# Mutating an antibody Fv against a DUF4258 protein

The target is a DUF4258 domain-containing protein from Campylobacterota, possibly a single domain of it: MREAVYIGNIEWRQHALERMLQRGISRNEVKLAIQNGEILERYESDIPFPGALFFHFFTKTIHVVASFDEEEKRIYIITAYIPNNEYFDDDLKTRRRDEN

The starting antibody Fv has this sequence: VH: EVKLHQSGAELVNPGASVKISCKAPGYNFGLNEYEWVKQRPGHGLEWIGEITAADGLTNYNEKFKDKATFTADTSSNTAYMQLSSLTSDDSAVYYCAKRDGVYWGQGTTVTVSS VL: DIELTQSPSSMYASLGERVTITCKASQDVSGYLNWFQQKPGKSPKTLIYHATKLMDGVPSRFSGSGSGQDYSLIISSLEFEDMGIYYCLQSEALPFTFGGGTKLELK

Folding the sequences together gives this model.
């Protein structure tokens, strides 16, 4: 997956870009999260392709959910968002079991 | 096996509200967008909108903006759609779906008494 | 909004016949097009995702093709269990939109 970011093989669907714009997240921030970020969770049985949750901090913390087409060496952005304490603990990495 | 389980059929009065649930099993609830779809005979399928479970961001089809309200509850792995100010035009089968419409719930029939 | 036009709206076909259903988008949807089947009283069952990719457990007689604005669902040899209504769905852009459906009946 990280190699595909290096060669720029990321599929940017219009719908994904619209969601990123709504959240103030740039394409470069997403690339950095996949390339240099910490993998928090792996989804080996997801379809159409296996995926992962990435954590990255630069000027702000972001989460990126991406899947990887191993055959074509292509990354699909499922979603990208700014995590908050409603769904994650203070480290913004660990899921909260009980909200609030 | 990814199954979405929706709440049961509703028979409601005009002007009331109804809240439909969509329970997703498994550990990845917070990683998905959940789509809501309306199906009526003669009107086909209509996308109502979506919610991102992780942060609650919603996108509504403009046609349903004043009709539907989405919420998500990470503690119960459940997405909700509330339909307000019900009329006979709201009588339909409502589906939740995830992964851009790849996985579908079983549907919830809402009948608004006339 | 991206309009999806399915053709035909209904058809009769014989067992063993090759069936082709088309979906034309008003704009390029870049392969973000799914095909699903719905039987009376049942929920949708996805057959094809991302234009050409077969869902696990769907018979290999089903295939998808196309790109850009023009997509097809193909049943290579019709079986009795294939009766129902077939829909396309685009997920390239919001709002997501559906084709009008194709009702497939046996002769």
């Amino acid at each position: 997956m990280r190699e595909a970011v290096y060669i720029g093989n990321i599929e940017w669907r219009q719908h994904a870009l619209e969601r990123m714009l709504q959240r103030g997240i740039s394409r470069n921030e997403v690339k950095l999260a996949i390339q240099n970020g910490e993998i928090l969770e792996r989804y080996e049985s997801d379809i159409p392709f296996p995926g992962a949750l990435f954590f990255h901090f630069f000027t702000k913390t972001i989460h990126v959910v991406a899947s990887f087409d191993e055959e074509e060496k292509r990354i699909y952005i499922i979603t990208a968002y700014i995590p908050n304490n409603e769904y994650f603990d203070d480290d913004l990495k660990t899921r909260r079991r009980d909200e609030n | 096996e990814v199954k979405l389980h929706q709440s049961g059929a509703e028979l409601v009065n005009p002007g009331a509200s109804v809240k439909i649930s969509c329970k997703a099993p498994g550990y990845n609830f917070g990683l998905n967008e959940y789509e809501w779809v309306k199906q009526r005979p003669g009107h086909g399928l209509e996308w109502i909108g979506e919610i991102t479970a992780a942060d609650g961001l919603t996108n509504y089809n403009e046609k349903f903006k004043d009709k539907a309200t989405f919420t998500a509850d990470t503690s119960s792995n459940t997405a909700y759609m509330q339909l307000s100010s019900l009329t006979s035009d709201d009588s339909a089968v409502y589906y939740c779906a995830k992964r851009d419409g790849v996985y579908w719930g079983q549907g919830t029939t809402v009948t608004v008494s006339s | 909004d991206i309009e999806l036009t399915q053709s035909p709206s209904s058809m009769y076909a014989s067992l063993g016949e090759r069936v082709t259903i088309t979906c034309k988008a008003s704009q390029d949807v870049s392969g973000y097009l799914n095909w699903f089947q719905q039987k009376p009283g049942k929920s949708p069952k996805t057959l094809i995702y991302h234009a050409t990719k077969l869902m696990d457990g769907v018979p290999s007689r089903f295939s998808g093709s196309g790109s850009g604005q023009d997509y097809s669902l193909i049943i290579s040899s019709l079986e009795f269990e294939d009766m129902g209504i077939y829909y396309c769905l685009q997920s390239e852009a919001l709002p997501f939109t559906f084709g009008g459906g194709t009702k497939l009946e046996l002769k």

The site spans Arg13, the helix from Gln14 to Arg23, a loop including Asp46 to Phe49, and neighboring strands and loops. Antibody residues are marked HC (heavy chain) or LC (light chain) and numbered sequentially along each chain; unmarked residues belong to the target. Nothing here is measured: every structure and binding effect is a computational prediction.

## Around the helix and the Asp46 loop

In the starting design, HC Leu31 (CDR-H1) rests against Tyr43 and Val65, and HC Leu57 (CDR-H2) against Gln22 and Arg23. What do HC L31I and HC L57W do together?

The pair is predicted to be neutral, so the starting design stays. Isoleucine keeps the same neighbors, as does tryptophan, which adds a hydrogen bond to Gln22. Both positions seem to tolerate another hydrophobic shape.

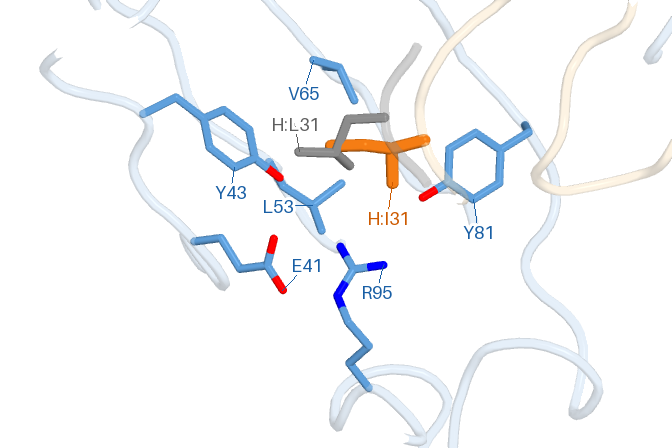
HC L31I near Tyr43 and Val65, with the old side chain gray, the new one orange and target residues blue. Dashes in these pictures mark polar contacts in a single prediction; the text goes by what most predictions agree on, which may be fewer bonds.

HC Asp55 (CDR-H2) forms a salt bridge with Arg23, and HC Asp100 (CDR-H3) forms one with Arg13. How does a mutant with HC D55E and HC D100S fare?

It is inferior by the score and is dropped. Its pose is too uncertain for contacts to be read. One mutation lengthens an acid and the other removes a charge, so either could disturb an arginine pairing.

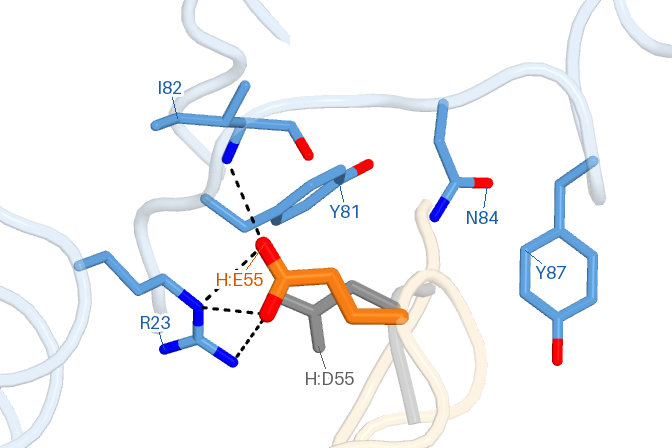
HC D55E with Arg23, Tyr81 and Tyr87.

HC Arg99 (CDR-H3) pairs with Asp46, while LC Tyr32 (CDR-L1) hydrogen-bonds to Glu11 and lies against it and Arg13. What follows from HC R99N with LC Y32W?

The modelled interaction hardly changes, and neither mutation is kept. Asparagine trades the salt bridge for a hydrogen bond to the Ile47 backbone. Tryptophan still bonds to Glu11 and touches Arg13, Pro48 and Tyr76, so added packing may offset the lost charge.

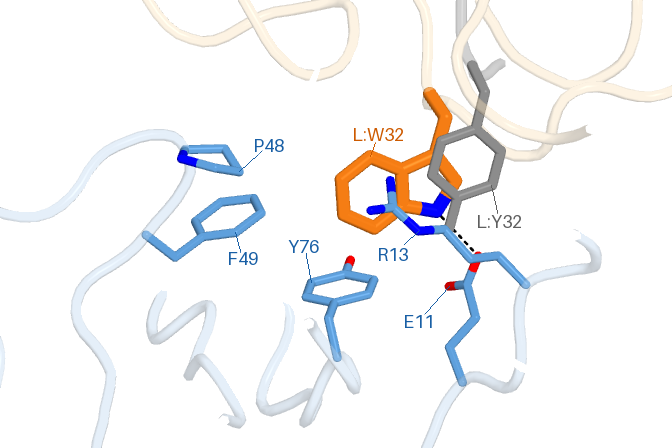
LC Y32W among Glu11, Arg13, Pro48, Phe49 and Tyr76.

HC Phe29 (CDR-H1) has no lasting contact with the target. LC Glu92 (CDR-L3) touches Gln14 and shares a backbone hydrogen bond with His15. What happens with HC F29Y and LC E92Y?

The modelled interaction gets stronger, making this the best design so far. The HC Tyr29 hydroxyl reaches Asp46, and LC Tyr92 covers both Arg13 and Gln14 while keeping the backbone bond. Each offers a plausible gain, but this mutant cannot separate them.

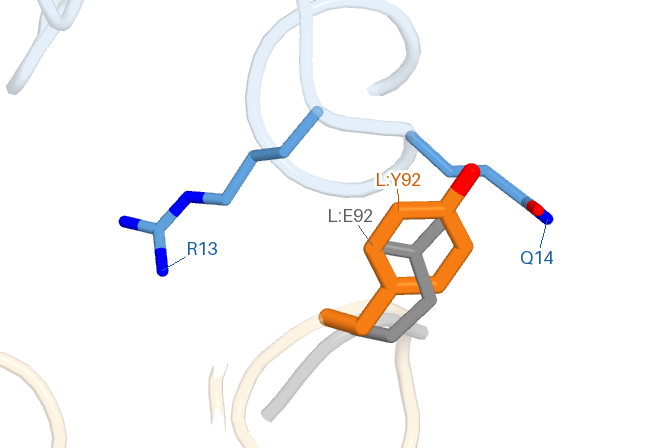
LC E92Y beside Arg13 and Gln14.

## CDR-H2 and CDR-L3 along the helix

HC Thr52 touches Arg23 and hydrogen-bonds to it. What is the effect of HC T52D?

The mutation is computed to be favorable and is carried forward. Aspartate forms salt bridges with both Arg19 and Arg23, which lie one helical turn apart. A negative charge between them probably serves better than a neutral hydroxyl, although HC Glu33 loses a hydrogen bond to Thr79.

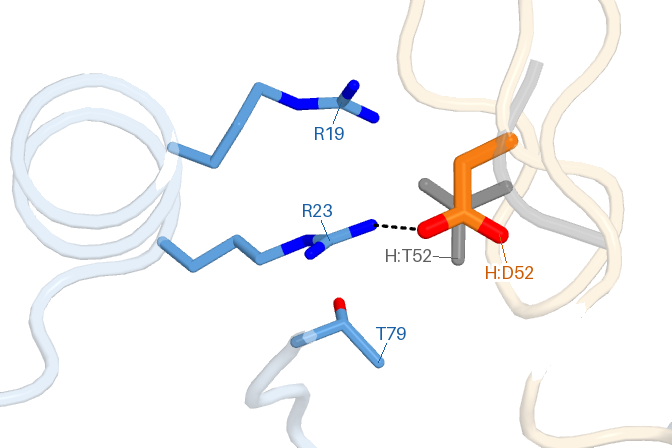
HC T52D with Arg19, Arg23 and Thr79.

HC Asp55 still pairs with Arg23. What does HC D55E do on its own?

It is predicted to be strongly deleterious and is discarded. Glutamate keeps the salt bridge, while HC Glu50 loses its packing against His15. The extra methylene may shift how the loop sits, but the contacts do not explain so large a drop.

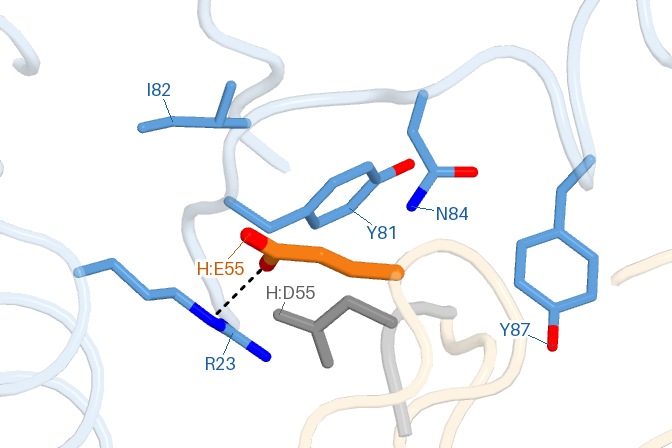
HC D55E near Arg23, Tyr81, Ile82, Asn84 and Tyr87.

LC Ser91 hydrogen-bonds to Arg13 through its backbone, and LC Tyr92 lies over Arg13 and Gln14. How do LC S91M and LC Y92H compare with the best design so far?

The modelled interaction gets weaker, so both are set aside. The same contacts persist, including the backbone bond to His15, and reveal no cause. Methionine might crowd the loop, or the smaller histidine ring might cover less surface.

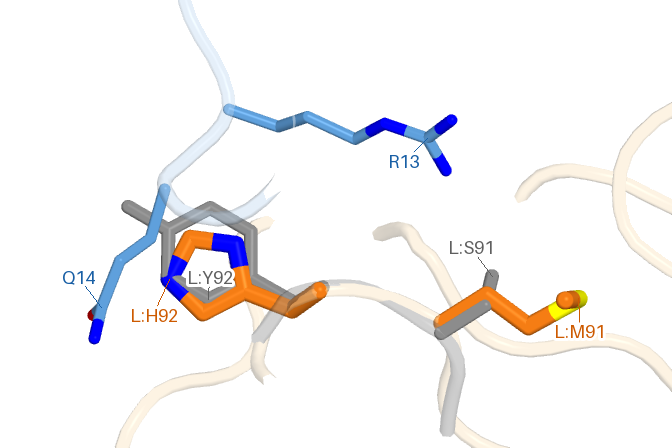
LC S91M and LC Y92H beside Arg13 and Gln14.

What if HC D55Y puts an aromatic ring in place of the aspartate that pairs with Arg23?

This mutant is far inferior by the score and is not kept. No reliable pose emerges. Since glutamate also fares poorly, the position probably needs both the charge and the short reach of aspartate.

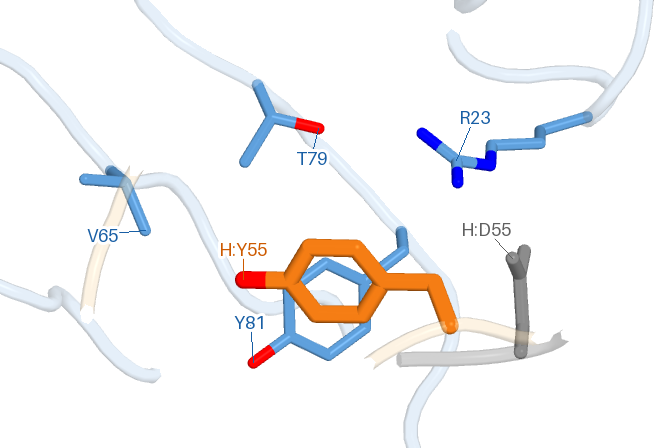
HC D55Y laid onto the earlier design's pose, with Arg23, Val65, Thr79 and Tyr81.

## The heavy-chain loops and their polar partners

In the best design so far, HC Tyr29 now leans on Arg95. What comes of reversing the earlier mutation with HC Y29F?

The modelled interaction gets much weaker, and tyrosine stays. Phenylalanine holds no stable contact, HC Leu31 leaves Ile78, and LC Tyr49 leaves Ile47. Only a hydroxyl is removed, so it probably helps seat the ring at this polar edge, even though the tyrosine's partner varies between models.

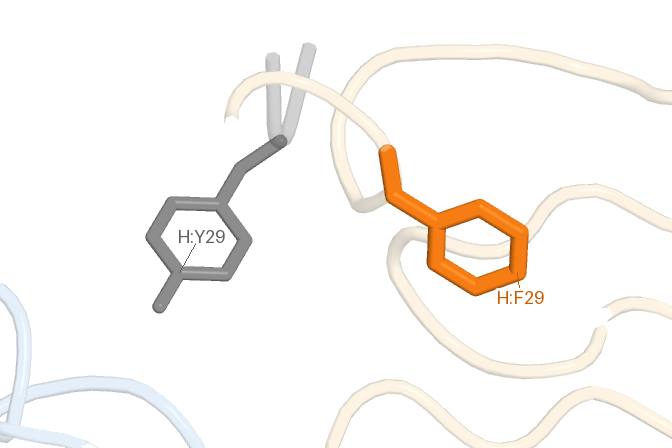
HC Y29F, with the old binder laid onto the new pose and no target residue close enough to draw.

With HC Tyr29 against Arg95 and HC Arg99 paired with Asp46, what does combining HC Y29F and HC R99N give?

The combination is computed to be highly unfavorable and is dropped. Neither new side chain keeps a consistent contact, and asparagine lacks its earlier bond to Ile47. HC Y29F alone causes a large predicted loss, so the share due to HC R99N is unclear.

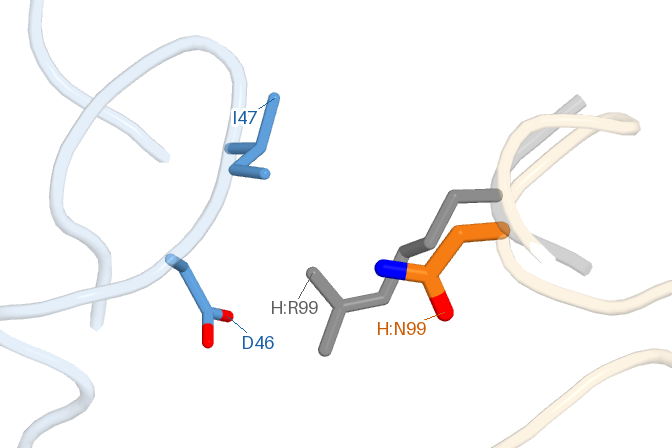
HC R99N near Asp46 and Ile47.

HC Glu33 (CDR-H1) forms a salt bridge with Arg19, as HC Arg99 does with Asp46. Where do HC E33T and HC R99K lead?

Together they are predicted to be beneficial, giving a new best design so far. Threonine hydrogen-bonds to Arg19. Lysine keeps the Asp46 bridge, touches Ile47 and hydrogen-bonds to its backbone. Lysine may fit this loop better, or Arg19, already served by HC Glu50 and HC Asp52, may not need another acid. Neither mutation is tested alone.

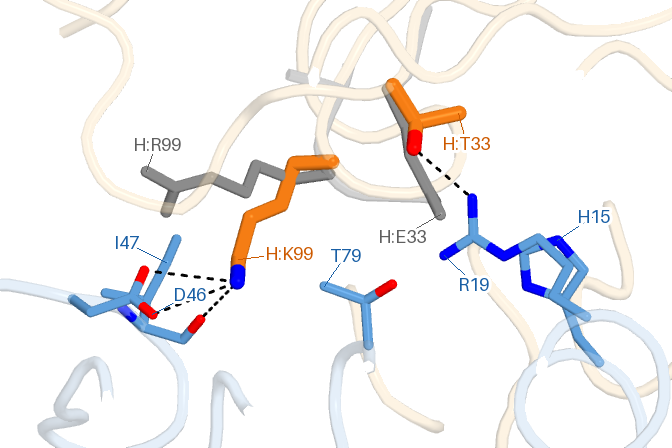
HC E33T and HC R99K with His15, Arg19, Asp46, Ile47 and Thr79.

HC Asn59 (CDR-H2) hydrogen-bonds to Gln22, and HC Asp100 pairs with Arg13. What results from HC N59S with HC D100Q?

The mutant ranks far lower by the score and is abandoned. Serine misses Gln22 and only grazes Arg19, while glutamine offers Arg13 an uncharged hydrogen bond. Arg19 also loses its bonds to HC Thr33 and HC Asp52. The polar network appears to loosen, though either mutation could be responsible.

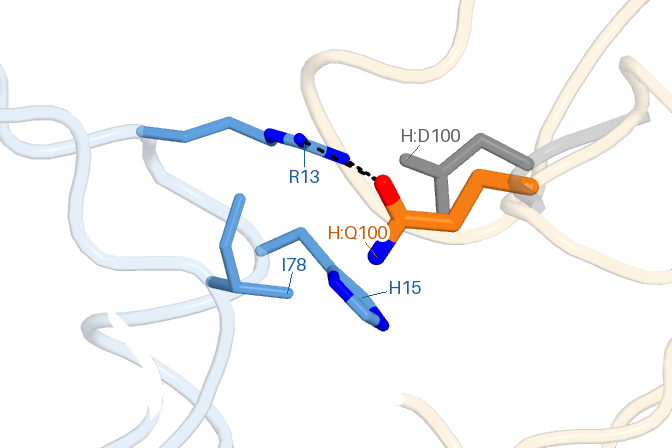
HC D100Q with Arg13, His15 and Ile78.

HC Thr33 hydrogen-bonds to Arg19. Does HC T33N make a difference?

The prediction is essentially unchanged, and threonine remains. Asparagine also hydrogen-bonds to Arg19, suggesting that either small, neutral polar side chain can fill this role.

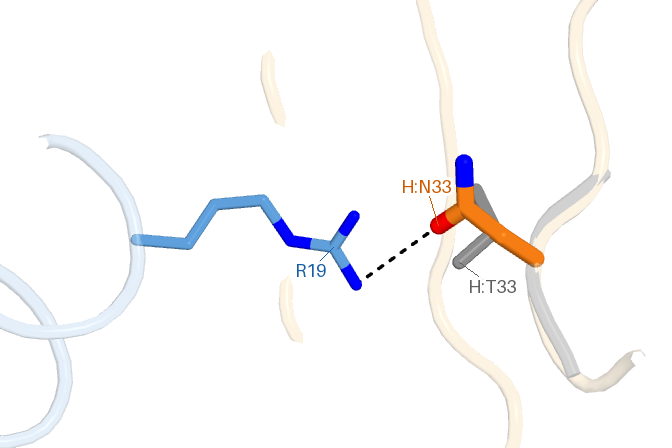
HC T33N beside Arg19.

## The Pro48 patch and the flanks of the site

LC His50 (CDR-L2) only brushes Pro48 and Tyr76. How does LC H50F affect the interface?

The modelled interaction strengthens, and this becomes the best design so far. Phenylalanine settles against Pro48, Phe49 and Tyr76. A larger, nonpolar ring probably suits this cluster of proline and aromatic surfaces better than histidine does.

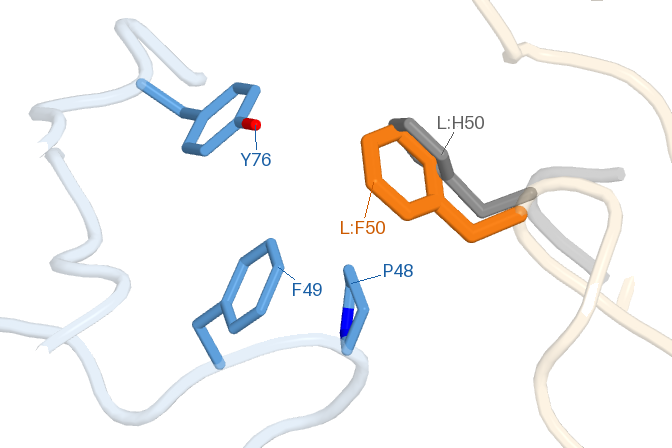
LC H50F with Pro48, Phe49 and Tyr76.

Nearby, LC Lys53 lies along Pro48 and Phe49. What does LC K53N do?

Its computed effect is neutral, so lysine is retained. The shorter asparagine just skims Pro48, which suggests that packing at this position contributes little.

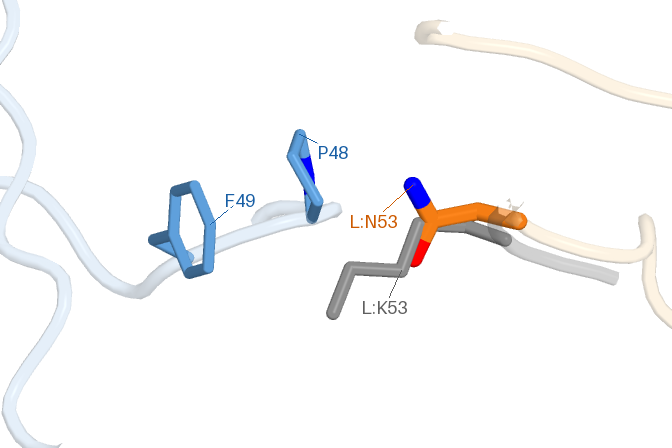
LC K53N near Pro48 and Phe49.

HC Leu57 touches Arg19, Gln22 and Arg23. LC Tyr92 covers Arg13 and Gln14, with backbone bonds to Gln14 and His15. What is the result of HC L57I with LC Y92N?

The pair is predicted to be severely deleterious and is left behind. Isoleucine reaches only Arg23, asparagine keeps only the backbone bond to His15, and HC Tyr29 loses contact with Tyr43. Reduced cover at both ends of the helix is a likely cause, with neither mutation singled out.

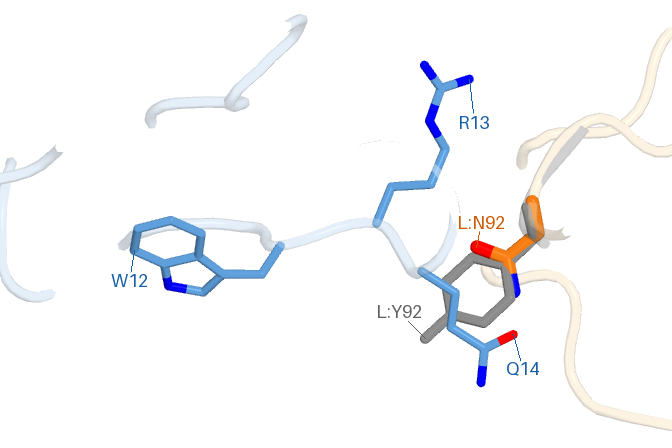
LC Y92N with Trp12, Arg13 and Gln14.

HC Tyr27 (CDR-H1) touches Tyr43 in the starting design but has no persistent partner in the best design so far. What about HC Y27F?

The score is about level, and the mutation is not adopted. Phenylalanine finds no regular partner either. Unlike the hydroxyl of HC Tyr29, this one seems to have no role at the interface.

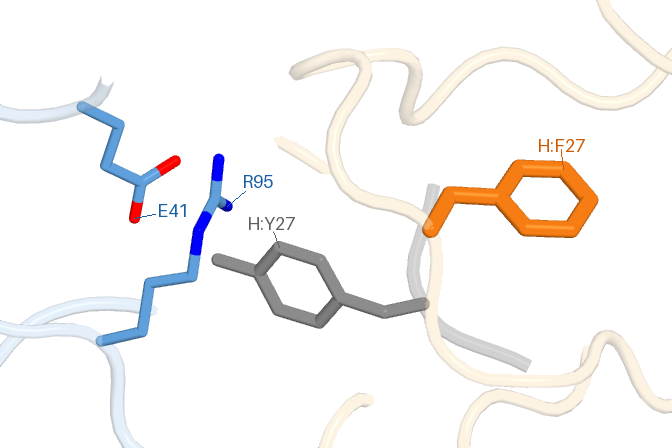
HC Y27F near Glu41 and Arg95.

## What the target asks of a binder

The best design overall carries HC F29Y, E33T, T52D and R99K, plus LC H50F and E92Y. It is far superior to the start by the score, and its interface is predicted with confidence.

Its sequence is: VH: EVKLHQSGAELVNPGASVKISCKAPGYNYGLNTYEWVKQRPGHGLEWIGEIDAADGLTNYNEKFKDKATFTADTSSNTAYMQLSSLTSDDSAVYYCAKKDGVYWGQGTTVTVSS VL: DIELTQSPSSMYASLGERVTITCKASQDVSGYLNWFQQKPGKSPKTLIYFATKLMDGVPSRFSGSGSGQDYSLIISSLEFEDMGIYYCLQSYALPFTFGGGTKLELK

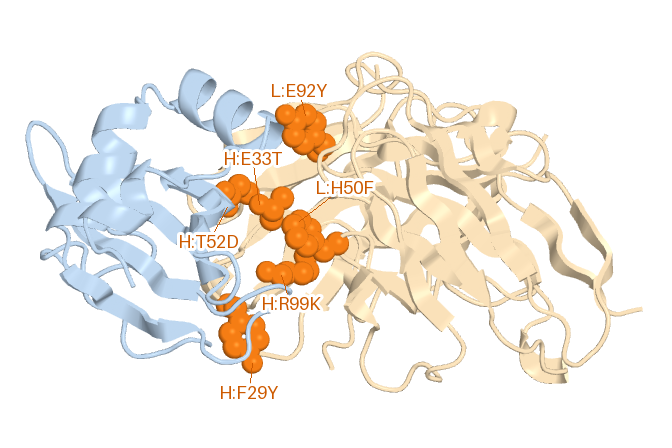
The final complex, with the target pale blue, the binder pale orange and side chains that differ from the start as orange spheres.

The predictions favor well-placed acids facing the helix: HC Glu50 at His15 and Arg19, HC Asp52 between Arg19 and Arg23, and HC Asp55 at Arg23. A small polar residue suffices at HC position 33. HC Asp100 at Arg13, HC Asn59 at Gln22 and HC Lys99 at Asp46 complete the polar network, though their individual contributions are not isolated.

Around that network, the models favor rings: HC Tyr29 by Tyr43 and Asp46, LC Phe50 on Pro48, Phe49 and Tyr76, and, on evidence from paired mutations, LC Tyr92 over Arg13 and Gln14. HC position 57 accepts leucine or tryptophan against the helix, while HC position 27 and LC position 53 appear forgiving.

The predictions argue most clearly against lengthening HC Asp55, making it aromatic, or removing the hydroxyl of HC Tyr29. Mutants that neutralize HC Asp100 or shrink LC Tyr92 also score worse, always alongside another mutation. Keeping a charge or a ring does not ensure that predicted binding is kept, because reach and placement appear to matter too.